Substitutions in a minibinder against bacteriocin-protection protein

The binder covered a helical surface of bacteriocin-protection protein, formed by two stretches of the target chain. Leucine, phenylalanine, valine and isoleucine side chains made up a nonpolar patch there, interspersed with glutamates, lysines and a glutamine. Every structure and outcome here came from computational prediction, and none was checked by experiment.

Target sequence: MEPKFFSTQEDFRKWLEENHQKESELLVGFYKVGTKKSSMTWSESVDQALCFGWIDGIRKSIDKESYQIRFTPRKSTSIWSAVNIKKIEELTEKELMFPAGIEAFEKRKEDKSKIYSHENNPKEFPEEFLKLFKANKKAWQYFENLAPSYKKISIHWVINAKQEVTQLKRLQQLIADSENQTNAWKDNKYTKK

Starting design, a 63-residue minibinder: SRREREDAQLGRIYKEFKRLLRLSKDEARAYAERLLAKLRRRYGAEGEAYQLFKSIVDVYLAN

Backbone model:
């Protein structure tokens, strides 16, 4: 199979529209940055593949000026990175998602997505959150001394809120609780008795 | 409407929080005083935007 080069992502999208159900793979060629030839970028190709439930493979060099990537339909057991989940949200807002891409995204299993989200999720407070928390010394001392599991769950709860204002509200609640020497997961009514 | 303007200000509170934390303490106190006065005047002492930002200021600039 010879690699196919696309000048624009719209050309790749047109190929996907016509072929995503009847073809099992495509080798896509790219020109490296700095060449005189134009092609769609790798980032653009990932966006279009996501729209149709396809996924990029490993990059392989063709020569000094070009490389190829194999694209295939996602398997039902495919694992979704946090980056790809965010891209789906953006593509949906732009109304670019095709039915096949929506269906592939909806078939993901929560367990597998949670595994990758856990590995890719920030494990620490952003610098500004930490600076605010530490400004209340009583609250910070309590929180720092919690068992690691309660600290990790608390951090995750705060920073994984989708809206930034919600992250701040959750941080303030955590600081207030910590100042009062309590933690929602340690002192949960279902675990206390 | 007032509610729609306050919802929009809630969305901007994160930016105001980050700005507060990047200022020197003296600059942060002056900035917080001005913004709290604006939020109180615009949305009232019971407004969510005022209460959220006030709680941040109380934690960060408490002495």
């Amino acid at each position: 199979m010879e690699p196919k080069f696309f000048s624009t992502q719209e050309d790749f999208r047109k190929w996907l529209e016509e072929n995503h159900q009847k073809e099992s793979e495509l080798l896509v060629g790219f020109y490296k940055v700095g060449t005189k030839k134009s092609s769609m970028t790798w980032s653009e190709s990932v966006d279009q593949a996501l729209c149709f439930g396809w996924i990029d493979g490993i990059r392989k060099s063709i020569d000094k000026e070009s490389y190829q990537i194999r694209f295939t339909p996602r398997k039902s057991t495919s694992i979704w990175s946090a980056v790809n989940i965010k891209k789906i949200e953006e593509l949906t807002e732009k109304e670019l998602m095709f039915p096949a891409g929506i269906e592939a995204f909806e078939k993901r299993k929560e367990d597998k997505s949670k595994i990758y989200s856990h590995e890719n999720n920030p494990k620490e407070f952003p610098e500004e959150f930490l600076k605010l928390f530490k400004a209340n010394k009583k609250a910070w001392q309590y929180f720092e001394n919690l068992a690691p599991s309660y600290k990790k769950i608390s951090i995750h709860w705060v920073i994984n809120a989708k809206q930034e204002v919600t992250q701040l509200k959750r941080l303030q609640q955590l600081i207030a609780d910590s100042e009062n020497q309590t933690n929602a997961w340690k002192d949960n009514k279902y675990t206390k008795k | 409407s007032r509610r729609e303007r306050e919802d929009a200000q809630l969305g901007r509170i994160y930016k105001e929080f980050k700005r507060l934390l990047r200022l020197s303490k003296d600059e942060a106190r002056a900035y917080a005083e001005r913004l709290l006065a604006k939020l109180r005047r615009r949305y009232g002492a019971e407004g969510e935007a005022y209460q959220l930002f006030k709680s941040i200021v109380d934690v960060y600039l408490a002495n």

The binder met this surface with its first and third helices. On the first, Phe17 lay against target Glu128, Phe129, Leu132 and Leu168, flanked by binder Leu10, Tyr14, Lys18, Leu21 and Arg22. The third contributed Leu52, Ser55, Ile56, Val59 and Tyr60. Each variant was made from the running best, initially the starting design, and compared with it.

The L52R variant was predicted to bind far worse. Leu52, on the binder's third helix, had rested against target Lys169, and with arginine there the binder could not be placed reliably. A positive charge beside the lysine may have been repelled where leucine could lie along its hydrocarbon stem. The substitution was dropped.

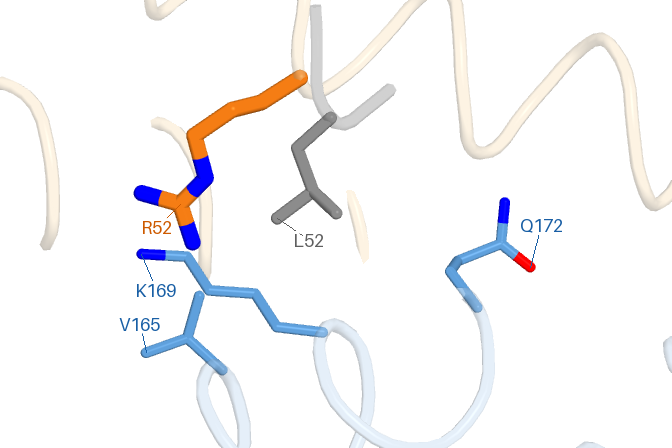
L52R is overlaid on the earlier design's pose, with the old side chain in gray, the new one in orange and target Val165, Lys169 and Gln172 in blue. Throughout, dashed lines are the polar contacts of just the one model drawn; some don't hold up in repeat predictions, and the text doesn't count them.

Combining K18H with I56Q also gave far worse predicted binding. Binder Lys18 had touched target Glu128 from the first helix, while Ile56 had sat among target Leu132, Leu168 and Gln172 from the third. No dependable complex emerged. Putting a polar amide against the leucines was a plausible cost, but it could not be separated from the loss of the lysine, and neither change was kept.

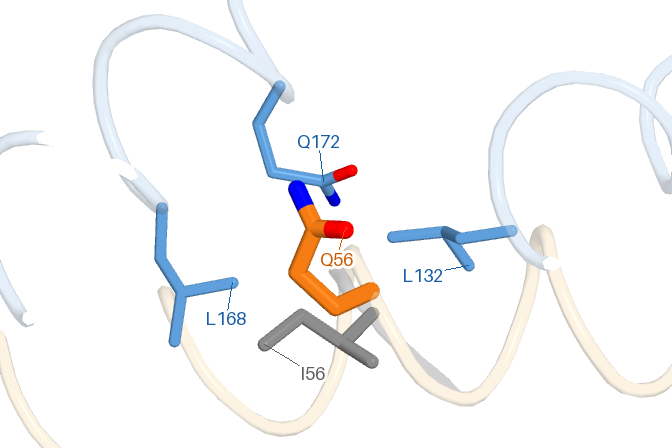
I56Q is shown on the earlier design's pose with target Leu132, Leu168 and Gln172.

L21Q together with I56S was expected to bind far worse, and the starting design stayed in place. Binder Leu21 had leaned on target Lys131 and made a backbone hydrogen bond to it, but the variant's position was too uncertain to assign contacts. Both substitutions exchanged a nonpolar side chain for a polar one, and serine was probably too short to fill the space Ile56 had occupied by the target leucines. Either could have been responsible.

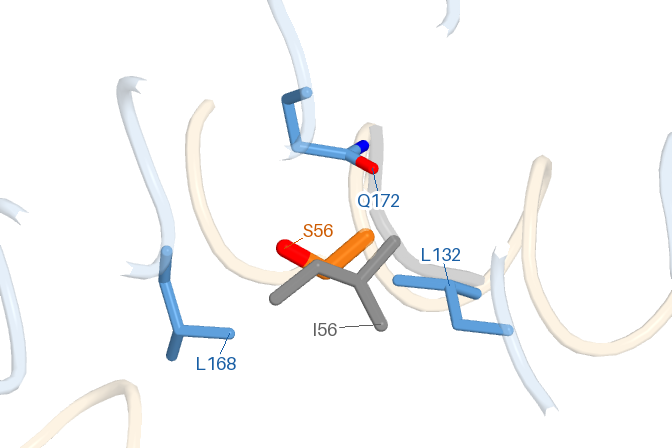
I56S is superimposed on the earlier design's pose beside target Leu132, Leu168 and Gln172.

The variant carrying I13L and L21W, both on the first helix, was predicted to bind far worse and was set aside. Binder Ile13 had only grazed target Leu168, and Leu21 had lain against target Lys131. No clear binding arrangement survived, even though both replacements were hydrophobic. The bulk of tryptophan may have been hard to accommodate, although the altered branching at position 13 could also have mattered.

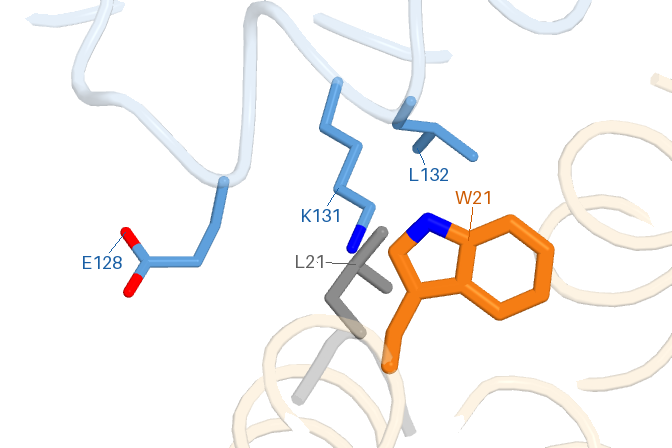
L21W appears on the earlier design's pose with target Glu128, Lys131 and Leu132.

Y14A left predicted binding about the same. The tyrosine on the binder's first helix had contacted target Phe129, Glu164 and Leu168, whereas alanine reached only Glu164. Meanwhile, binder Lys18 formed a salt bridge with that glutamate, which may have offset the lost packing. The ring therefore seemed dispensable despite its broad contact, but the running best did not change.

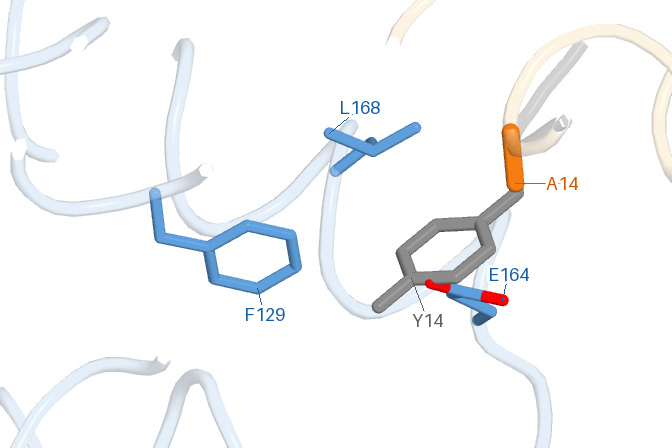
Y14A is shown with target Phe129, Glu164 and Leu168.

With L10K and R22F, the binder was predicted to bind far worse. On its first helix, Leu10 had covered target Val165, and Arg22 had made a salt bridge with target Glu128. The variant had no trustworthy placement and was discarded. It brought a charge to a nonpolar contact and removed one from a charged contact, and either mismatch might have explained the result.

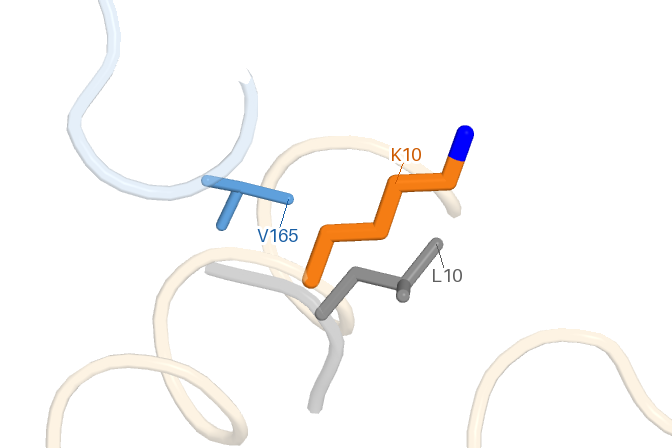
L10K is shown beside target Val165.

Y14G was predicted to bind better and became the running best. Glycine gave up the tyrosine's packing against target Phe129, Glu164 and Leu168, only brushing the latter two, and binder Lys18 gained a salt bridge with Glu164. Removing the ring may have opened room for that pairing. However, alanine had allowed the same bridge without an improvement, so the contacts did not explain why glycine fared better.

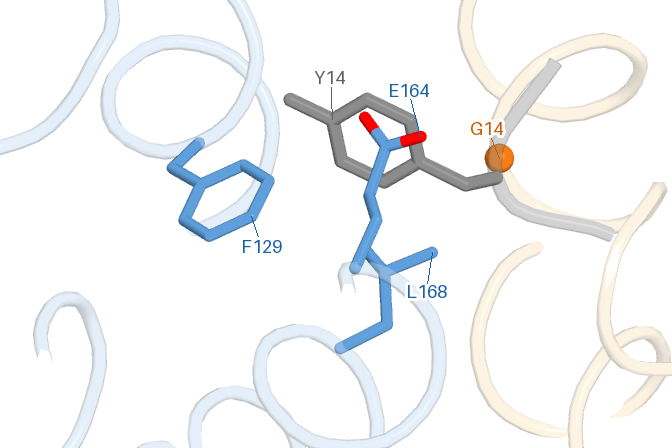
Y14G is shown with target Phe129, Glu164 and Leu168.

Adding G47S made no appreciable difference to predicted binding, and it was not carried forward. Position 47 lay in a binder loop, where neither glycine nor serine kept any consistent contact with the target.

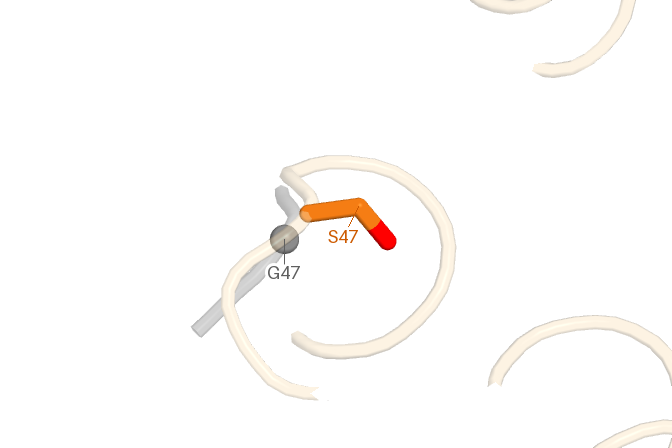
G47S is shown with no target residue near enough to draw.

The pair L21V and Y43F was predicted to bind better, and both joined Y14G in the running best. Binder Val21 did what leucine had done in the preceding best, lying against target Glu128 and Lys131 with a backbone hydrogen bond to Lys131. Position 43, on the second helix, made no lasting target contact with either ring. Elsewhere, binder Ile13 settled against target Val165 and Leu168, and binder Arg22 recovered the salt bridge to Glu128 seen in the starting design. The shorter valine may have let the first helix seat more closely, but neither substitution was tested alone.

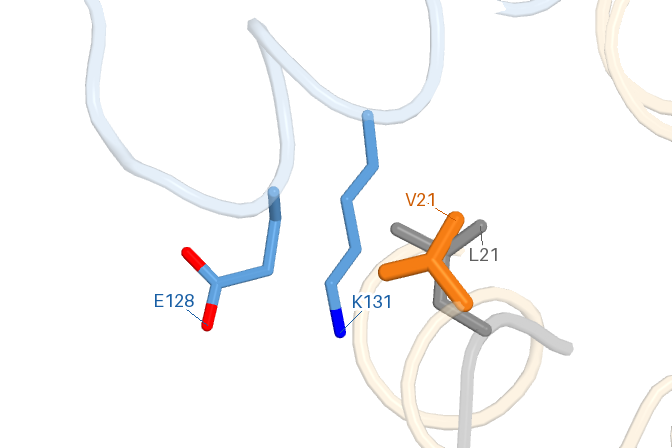
L21V is shown with target Glu128 and Lys131.

With V59T, predicted binding was better, and the substitution was kept. In the running best, Val59 on the binder's third helix had contacted only target Leu132. Threonine held that contact, reached target Ile175 and made a hydrogen bond to target Gln172, while binder Ile56 regained its packing against Leu168. Threonine has nearly the shape of valine, with a hydroxyl replacing one methyl group, which probably suited a spot where nonpolar side chains adjoined a glutamine amide.

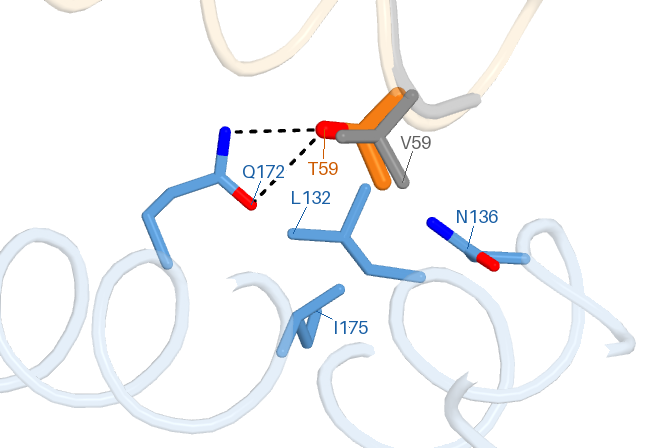
V59T is shown among target Leu132, Asn136, Gln172 and Ile175.

V21S with L52T was predicted to bind far worse and was rejected. Binder Ser21 retained the backbone hydrogen bond to target Lys131 but lost valine's packing against Glu128 and Lys131. Thr52 merely skimmed target Val165 and Lys169, where leucine had rested on the lysine. Binder Phe17 also lost target Phe129 and Leu168, and the bridge from binder Lys18 to Glu164 disappeared. One or both of the smaller, more polar side chains apparently loosened the interface well beyond their own positions.

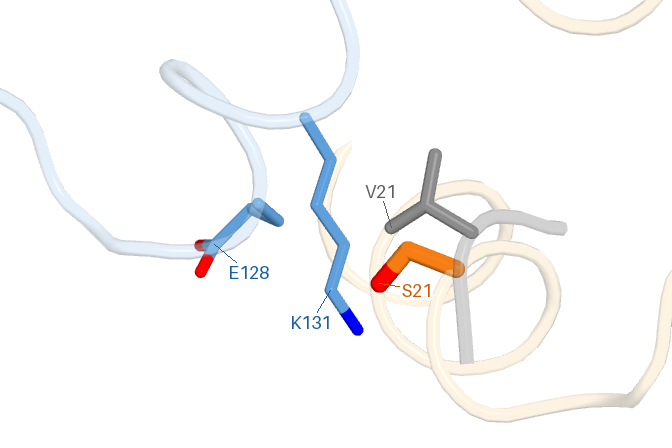
V21S is shown with target Glu128 and Lys131.

For I13A with F17D, the prediction was again far worse binding, so the running best stood. Binder Ile13 had covered target Val165 and Leu168, and binder Phe17 had spanned target Glu128, Phe129, Leu132 and Leu168. The variant found no well-defined position on the target. Aspartate would have put a negative charge against nonpolar residues and near a glutamate, a likely penalty, though shortening Ile13 may have contributed.

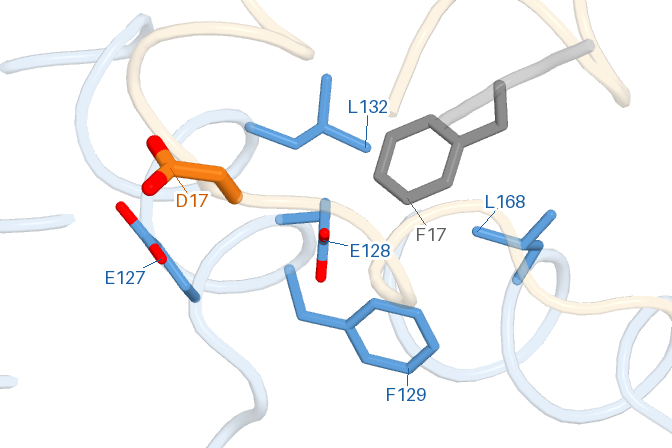
F17D is overlaid on the earlier design's pose with target Glu127, Glu128, Phe129, Leu132 and Leu168.

The Q51R variant was expected to bind about as well as the running best and was not retained. Neither side chain at this third-helix position engaged the target steadily. Arginine had fared very differently next door at binder position 52, suggesting that the cost of a charge depended on whether it faced the target.

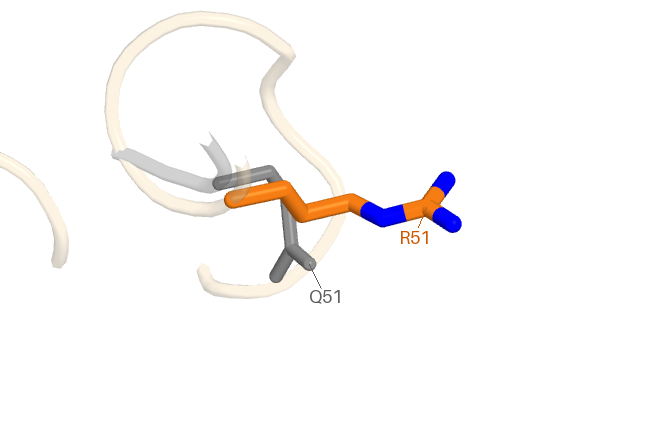
Q51R is shown without target residues, none being close enough to draw.

L10A combined with L52G was predicted to bind far worse and was dropped. Binder Leu10 had lain against target Val165 and Leu52 against target Lys169, and with both trimmed the complex could not be modelled reliably. No charge was introduced, so lost packing was a likely cause, and glycine may also have weakened the third helix. The share of each substitution remained unknown.

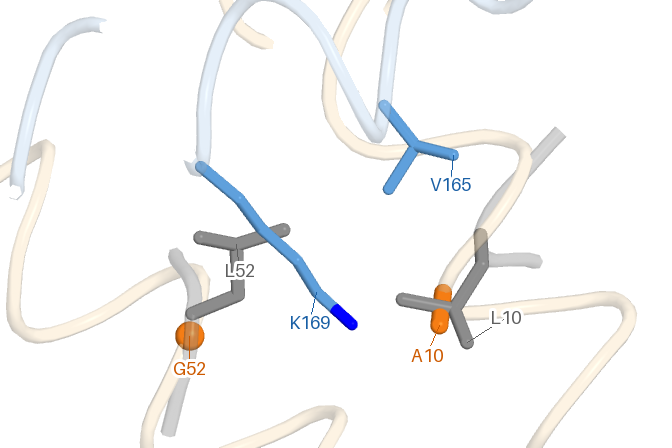
L10A and L52G are shown with target Val165 and Lys169.

E16I left the binding prediction essentially unchanged and was not adopted. Although it neighbored Phe17 on the binder's first helix, position 16 had no persistent target contact as glutamate or isoleucine, so the added nonpolar surface presumably had nothing on the target to cover.

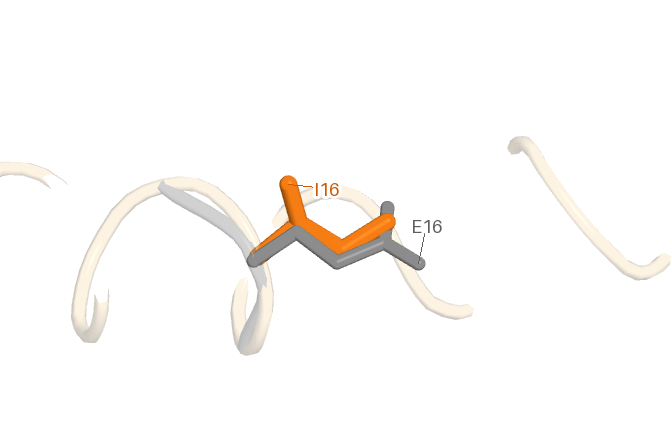
E16I is shown with no target residue in drawing range.

With A62G, predicted binding again stayed level, and the running best was unchanged. This loop position near the binder's C terminus made no stable contact with the target as either residue.

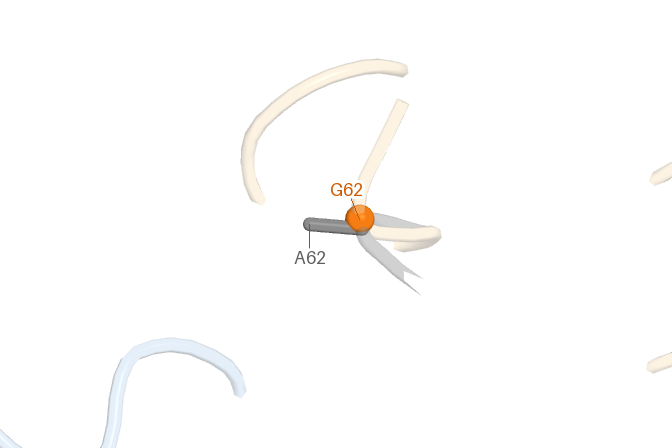
A62G is shown with no target residue close enough to include.

The best design overall carried Y14G, L21V, Y43F and V59T. It was predicted to bind far better than the starting design, with a confidently modelled interface.

Final design: SRREREDAQLGRIGKEFKRLVRLSKDEARAYAERLLAKLRRRFGAEGEAYQLFKSIVDTYLAN

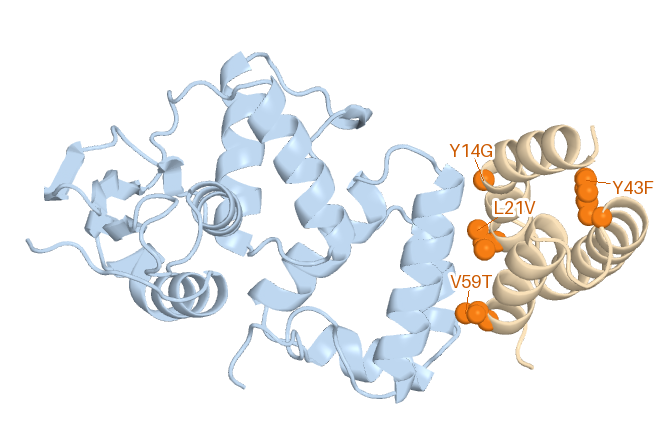
The whole final complex is shown with the target in pale blue, the binder in pale orange and the side chains that differ from the start as orange spheres.

The predictions favored a nonpolar center, with binder Phe17 and Ile56 over target Leu132 and Leu168, supported by Leu10 and Ile13 at target Val165 and Leu52 along target Lys169. They favored glycine at binder position 14, threonine at 59 within reach of target Gln172, and a compact nonpolar residue at 21, although valine was assessed only alongside Y43F. Around this center, the final model paired binder Lys18, Arg22 and Glu48 with target Glu164, Glu128 and Lys169, respectively. Binder Ser55 hydrogen-bonded to target Gln172, and Tyr60 lay against target Lys131 and Leu132. The predictions disfavored arginine at 52 and, on evidence from paired substitutions only, polar or charged residues at 10, 17, 21 and 56, tryptophan at 21, and shortening the leucines at 10 and 52.